# Substitutions at the interface of a nanobody with a cupin domain

The surface that this nanobody covers, on a cupin domain from Actinomycetes, consists of a proline-rich loop near the N-terminus and the neighbouring strands. All structures here are computed, and every effect on binding is a judgement drawn from a predicted interface rather than a measurement.

Target sequence: MTILVEWPPGHPGLPPHRHSGPSFGYVMEGALRFELEREPERVVEAGGTFWEPGGDVIHHQDGNALSDAPTRFVVTMVCAPGQPMLTVVDEEELKERAHLRAPRPSEG

Starting nanobody: QLQLVESGGGLVQAGGSLRLSCTASGSPPPDGWFRQGPGKEREFVAVIILGDDNTYYVDSVKGRFTISRDNAKNTLYLQMNSLKSEDTAVYYCAALDYERLKYAYWGKGTRVTVSS

In silico complex, binder last:
């Protein structure tokens, strides 16, 4: 499935979630916060790409990094027929797995 | 069919407070508030992240508005304090469609008018 996603200025994106299979993305406009479990957060600017393996990996952030402009990106999500495209991770599991989240960048 | 019903809007003097409620008939639960002022496009106001309950706000309402939820009642709240005339708008609650990755479910809105 390939879809166009638009987040308004300042919107944090989806809650932490998983995909049943790999996803591939391209940022058309704006800047996207991108964070996977075990990896540091990064910002993907317009013209940039990203991907994620799916499976057990929690996708923590996919929000709009801009406070004054929208961010638009195209994502292709690959999953087997009958499987959900994404699943929200509940609060209990997020707490249990919080130690797997990469340290946030420090100032400087 | 998911239905979202907002309530709590009304006329209030600047500096006053209102509490908006949004009750959902099923899933997905509402997670965000939006507003549309006269002659303006609909804008994001606040969202609560369902997994970790972190909250996010547009800059113009930070420190004045608080989003919260009651899972047992399937209800989303927006506490609006220190209201300003610029907060005058129709306020909508919304729920994200996780298959389409967009806000596909909207209430009919509740009008908030802030008089100076």
């Amino acid at each position: 499935m390939t879809i166009l996603v638009e987040w308004p200025p300042g919107h944090p994106g989806l809650p932490p979630h998983r995909h049943s299979g790999p996803s591939f993305g391209y940022v058309m406009e704006g800047a996207l916060r991108f964070e996977l479990e075990r990896e540091p957060e990064r910002v993907v600017e317009a013209g940039g790409t990203f991907w994620e393996p799916g499976g057990d990996v929690i996708h923590h952030q996919d929000g709009n990094a801009l406070s004054d402009a929208p961010t638009r990106f195209v994502v292709t999500m690959v999953c087997a027929p009958g499987q959900p495209m994404l699943t929200v991770v509940d609060e209990e599991e997020l707490k249990e797995r919080a130690h797997l989240r990469a340290p946030r960048p420090s100032e400087g | 069919q998911l239905q979202l019903v907002e309530s709590g809007g009304g006329l209030v003097q600047a500096g006053g407070s209102l509490r908006l409620s949004c009750t959902a008939s099923g899933s997905p639960p509402p997670d965000g508030w939006f507003r549309q002022g006269p002659g303006k496009e609909r804008e994001f106001v606040a969202v609560i992240i369902l997994g970790d309950d972190n909250t996010y706000y547009v800059d113009s309402v930070k420190g004045r508005f608080t989003i919260s939820r009651d899972n047992a009642k399937n209800t989303l709240y927006l506490q609006m304090n220190s209201l300003k005339s610029e907060d005058t708008a129709v306020y909508y609650c919304a729920a994200l469609d996780y298959e389409r990755l967009k806000y596909a479910y909207w209430g009919k809105g509740t009008r908030v008018t802030v008089s100076s």

Residues are numbered sequentially along each chain, not by an antibody scheme. Each design makes one substitution in the current lead, initially the starting nanobody, and only improvements are carried forward.

## 1. I49R

The binder receives I49R, and the predicted outcome is improved binding. Ile49 lies against target Pro12 and Pro15, whereas Arg49 keeps only Pro15, so these contacts do not explain the gain. This design becomes the current lead.

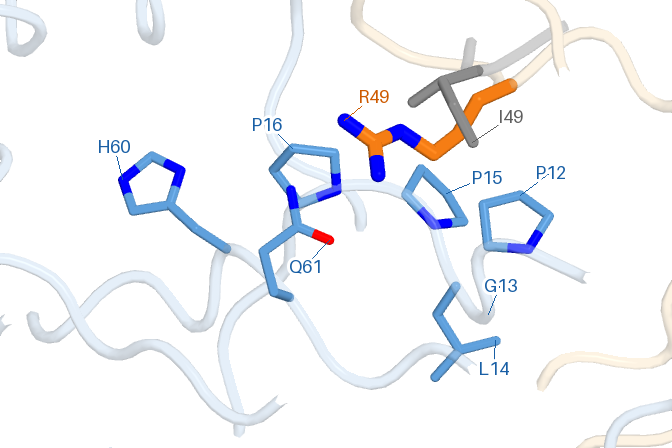
I49R near target Pro12, Leu14, Pro15 and His60, with the old side chain gray, the new one orange and target residues blue. These views use one predicted model apiece and draw its polar contacts as dashes; only those that persist from model to model count as bonds in the text.

## 2. D52T

D52T is expected to leave the complex about as strong as before. Asp52 grazes target Pro16 and Leu94, and Thr52 is similarly peripheral, beside Glu91 and Leu94. Binder Arg49 gains a hydrogen bond to the target's Pro12 backbone, without evident benefit. Asp52 stays.

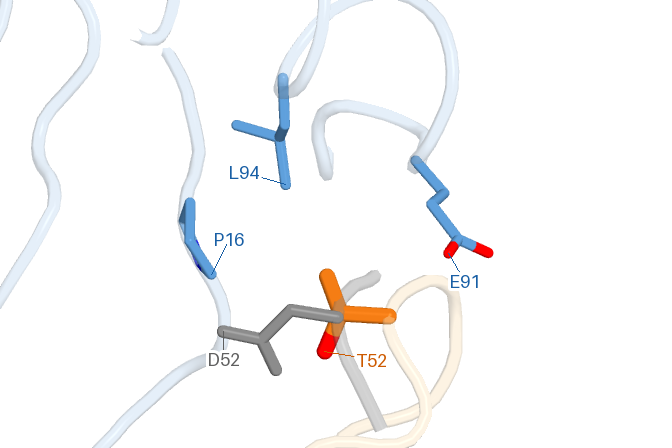
D52T with target Pro16, Glu91 and Leu94.

## 3. Y98F

Relative to the current lead, Y98F does essentially nothing to modelled binding. Both rings rest on target Leu14, Pro15, Leu86 and Val88, suggesting that the tyrosine hydroxyl adds little on this nonpolar patch. Tyr98 is retained.

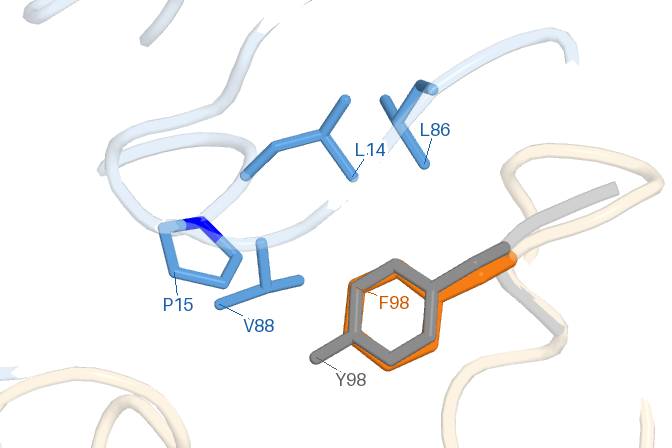
Y98F with target Leu14, Pro15, Leu86 and Val88.

## 4. Y103R

When the binder is modified through Y103R, its predicted affinity falls sharply. Tyr103 both packs against and hydrogen-bonds to target His11, whereas Arg103 cannot be placed with confidence. A flexible, charged chain probably replaces the ring poorly, although the uncertain structure makes this tentative. The substitution is discarded.

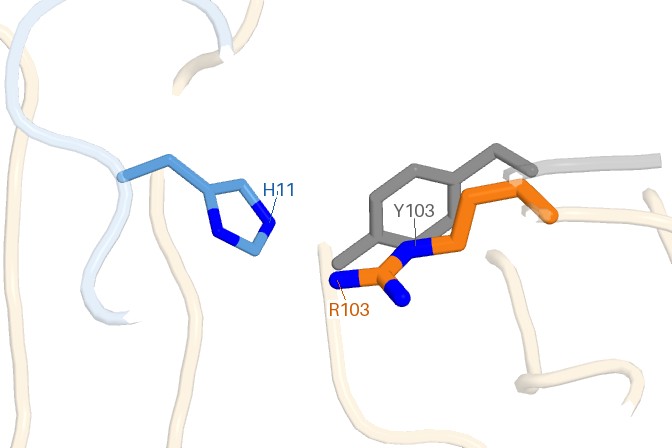
Y103R with target His11.

## 5. L96W

For L96W, the prediction is a loss of affinity. Trp96 touches target Trp7 and Leu14, as Leu96 does, but its neighbours in the binder suffer: Tyr98 loses target Leu14, and Leu101 loses target Val5 and Leu14. The bulky indole appears to disturb the surrounding packing, and Leu96 stays.

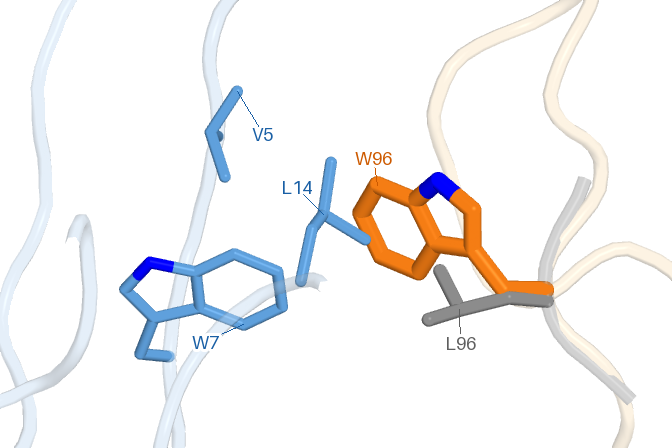
L96W with target Val5, Trp7 and Leu14.

## 6. L50V

The computed affinity with L50V roughly equals that of the current lead. Either aliphatic side chain reaches target Pro15. A backbone hydrogen bond between binder Gly51 and target Glu91 disappears at little apparent cost. The lead keeps Leu50.

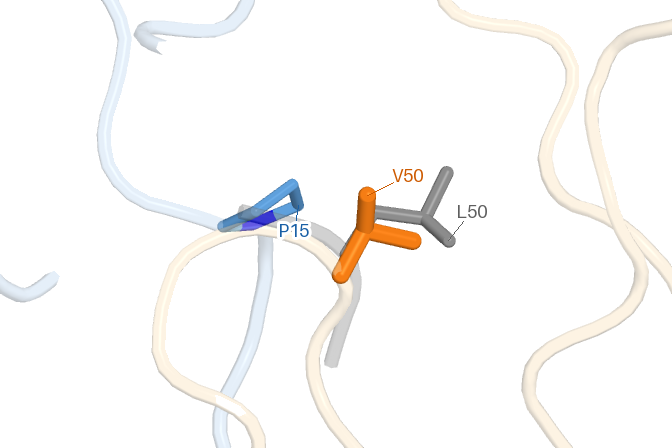
L50V with target Pro15.

## 7. Y98I

The substitution Y98I brings no appreciable change in predicted binding. Ile98 preserves the tyrosine's contacts with target Pro15 and Leu86 but gives up Leu14 and Val88. Partial hydrophobic coverage of this patch seems sufficient, though the substitution is not adopted.

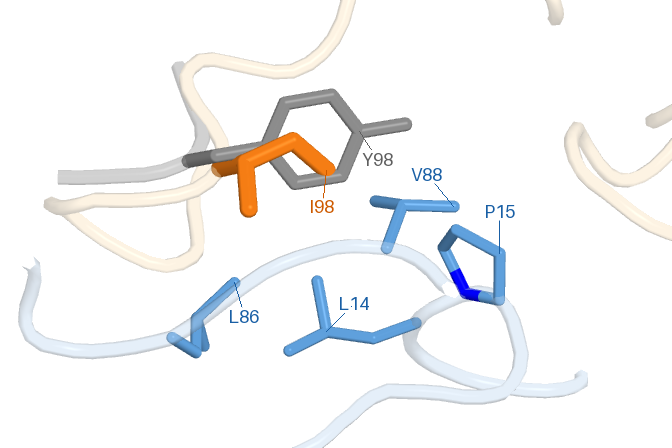
Y98I with target Leu14, Pro15, Leu86 and Val88.

## 8. V47D

V47D is expected to weaken the complex. Asp47 sits against target Pro12 just as Val47 does, so the likely cause is chemical: a carboxylate is costly to remove from water, and proline offers it no hydrogen-bond donor in return. Val47 stays.

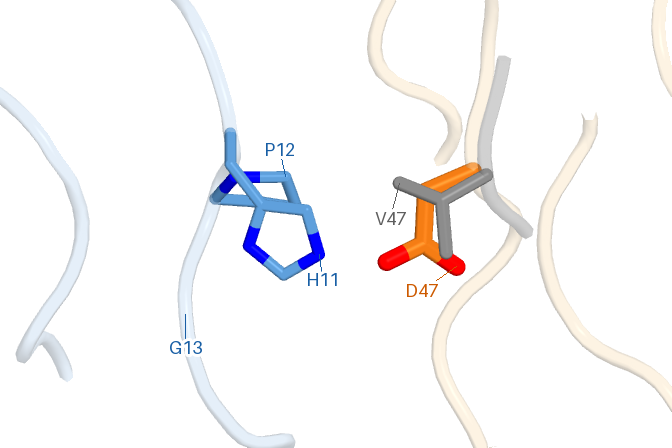
V47D with target His11, Pro12 and Gly13.

## 9. V47I

Compared with the current lead, V47I reduces modelled binding. Ile47 keeps target Pro12 and additionally reaches His11, but binder Leu96 loses target Trp7. Even an extra methylene may shift the fit enough to sacrifice a more useful contact. The lead is unchanged.

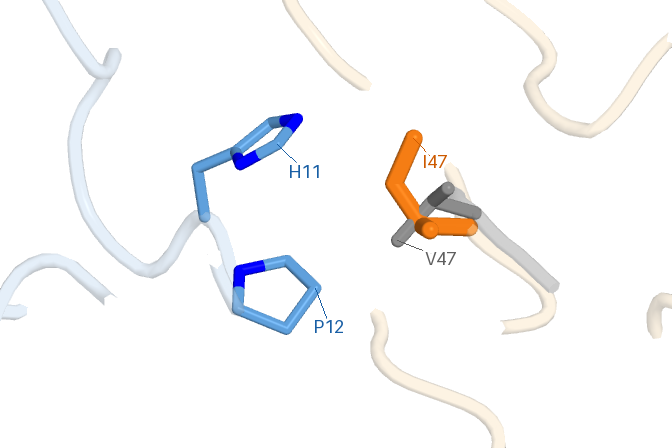
V47I with target His11 and Pro12.

## 10. L96R

With L96R in the binder, predicted affinity drops steeply. Arg96 retains target Leu14 and hydrogen-bonds to the Gly13 backbone, but lacks the leucine's contact with Trp7. Binder Arg49 also leaves target Pro15, and binder Gly51 loses its backbone bond to target Glu91. The new hydrogen bond probably cannot repay placing a charge in a hydrophobic site, and Leu96 is kept.

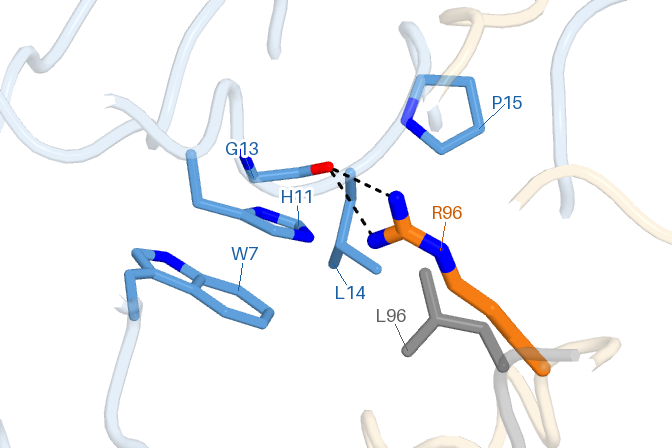
L96R with target Trp7, Gly13 and Leu14.

## 11. Y103H

The predicted outcome of Y103H is a gain of affinity. His103 still packs against target His11, without the tyrosine's hydrogen bond, and binder Val47 now touches His11 too. Taken with Y103R, this suggests that a ring matters more than that bond, and that a smaller ring lets the target loop settle more closely. His103 joins Arg49 in the current lead.

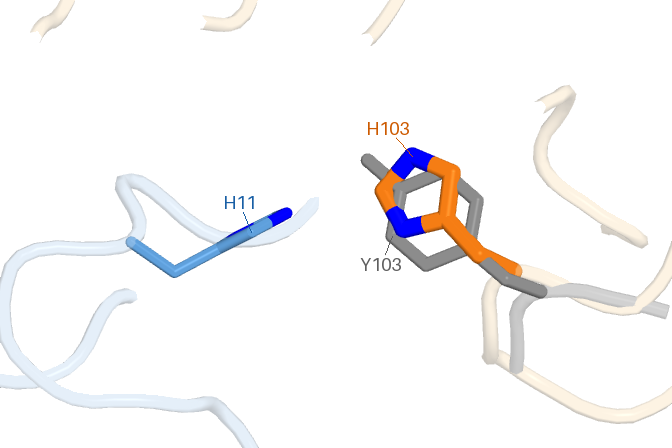
Y103H with target His11.

## 12. G51R

The modelled affinity conferred by G51R about matches that of the current lead. Gly51 only skims target Pro15, Val89, Asp90, Glu91 and Leu94, whereas Arg51 lies along Val88, Val89 and Asp90. Binder Leu50 gains contact with target Pro15, and binder Asp53 is no longer close to the like charge of target Glu91. These seemingly favorable changes yield no clear advantage, so Gly51 remains.

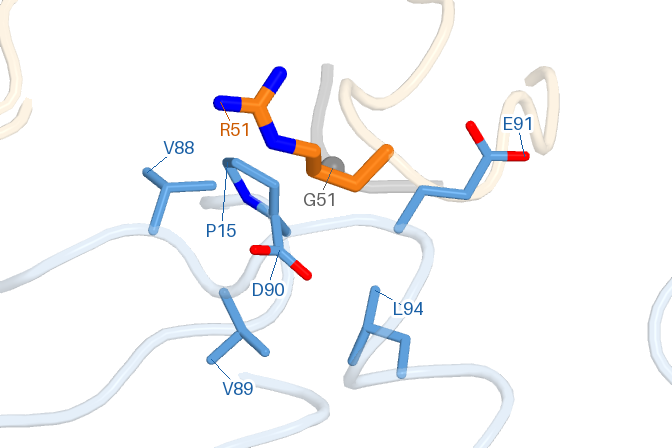
G51R with target Val88, Val89, Asp90 and Glu91.

## 13. Y98I with His103

Y98I is now made in the lead carrying His103, and predicted binding is essentially unchanged. Ile98 holds target Pro15, Leu86 and Val88, losing only the tyrosine's contact with Leu14. An aromatic ring again appears optional here. Tyr98 stays.

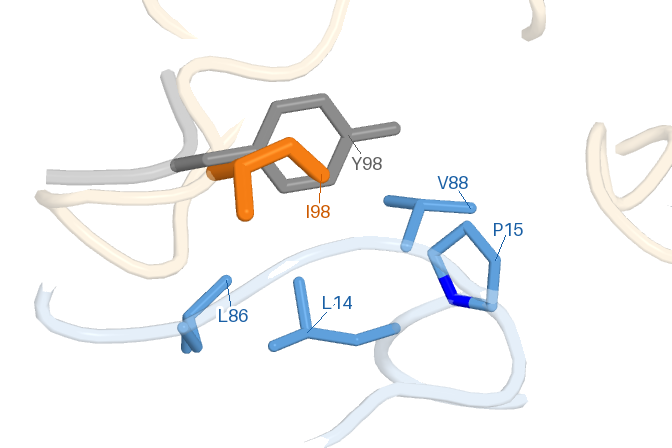
Y98I beside target Leu14, Pro15, Leu86 and Val88.

## 14. G51D

G51D is expected to weaken the complex greatly. The glycine's glancing contacts give way to packing against target Pro16, and binder Asp53 again leaves the vicinity of target Glu91. Since arginine is tolerated here, simply adding a side chain is an unlikely cause. A negative charge near target Asp90 and Glu91 is more plausible, although the contacts do not show this directly. The substitution is dropped.

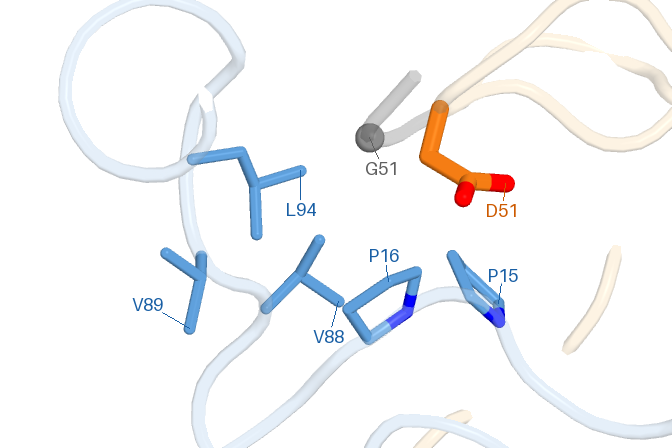
G51D with target Pro15, Pro16, Val88 and Val89.

## 15. L101Y

Relative to the current lead, L101Y improves computed binding. Leu101 contacts target Ile3, Val5, Leu14 and Met77. Tyr101 keeps all of these, adds Trp7 and Leu86, and hydrogen-bonds to His19. Elsewhere, binder Glu99 gains target Met85, while binder Tyr98 loses target Leu14. The ring probably covers the hydrophobic face of the strands more fully while bringing its hydroxyl to a polar partner. Tyr101 is carried forward.

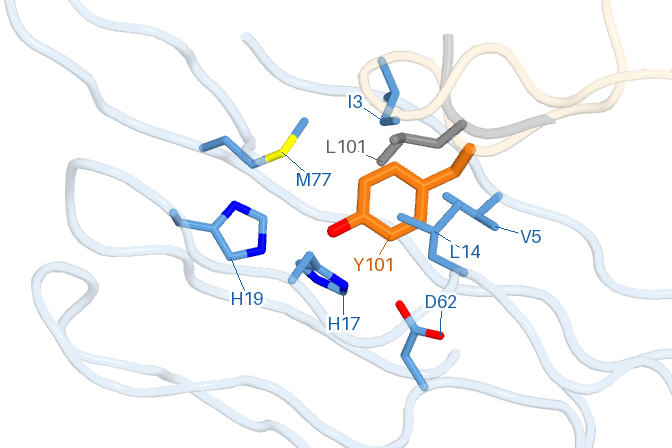
L101Y with target Ile3, Val5, Leu14, His19 and Met77.

## 16. L96E

Modifying the binder through L96E makes its predicted affinity fall sharply. Glu96 trades the leucine's packing against target Trp7 and Leu14 for a hydrogen bond to His11. Binder Phe44 loses target Pro8 and His11, and binder Val47 also loses His11. New contacts from binder Arg49 and Tyr98 to target Leu14, and from binder Tyr56 to target Gly10, do not compensate. Charge of either sign seems ill-suited to this site, and Leu96 stays.

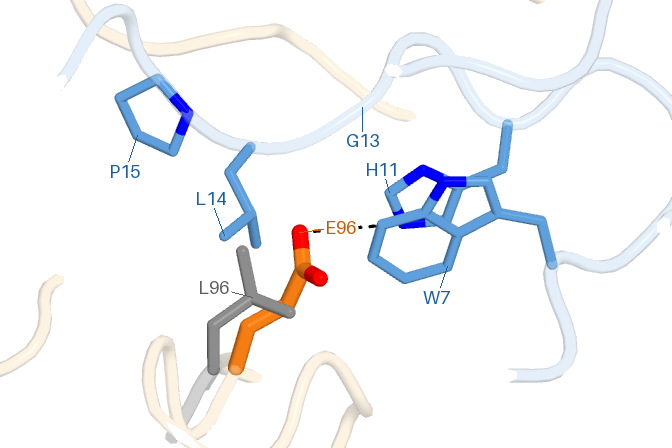
L96E with target Trp7, His11 and Leu14.

## The resulting design and the target's preferences

The best design overall is design 15, which combines I49R, Y103H and L101Y. It is predicted to bind far better than the starting nanobody, and its interface is modelled with confidence.

Final sequence: QLQLVESGGGLVQAGGSLRLSCTASGSPPPDGWFRQGPGKEREFVAVIRLGDDNTYYVDSVKGRFTISRDNAKNTLYLQMNSLKSEDTAVYYCAALDYERYKHAYWGKGTRVTVSS

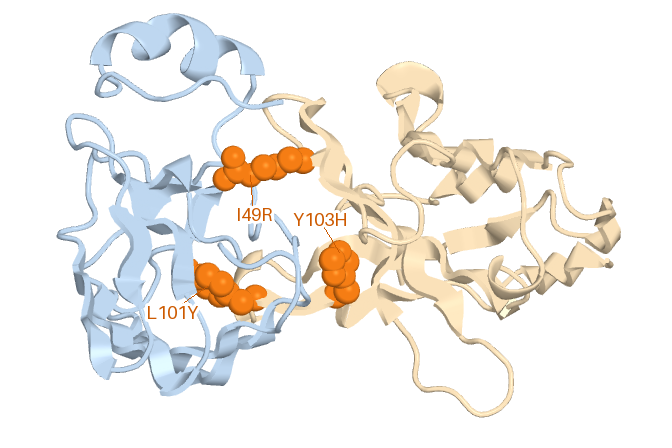
The whole final complex, with the target pale blue, the binder pale orange and the side chains from I49R, L101Y and Y103H as orange spheres.

The predictions favor a binder that fits closely around the target's loop from Pro8 to Pro16 and covers the adjacent hydrophobic strands. Along the loop, they prefer histidine at binder position 103, against target His11, and valine at 47, against His11 and Pro12. Arginine is preferred to isoleucine at 49, where in the final model it touches target Pro12 and Pro16 and hydrogen-bonds to the backbone of Leu14 and His60. Binder Phe44 and Tyr56 also line the loop but are not varied. Toward the strands, the predictions favor leucine at 96, against target Trp7 and Leu14, and tyrosine at 101, which combines broad nonpolar packing with a hydrogen bond to target His19.

Other binder positions are more permissive, accepting valine at 50, arginine at 51, threonine at 52, and phenylalanine or isoleucine at 98. The choices predicted to cost affinity, and so best avoided, are charge or tryptophan's bulk at 96, aspartate or even isoleucine at 47, aspartate at 51 and arginine at 103.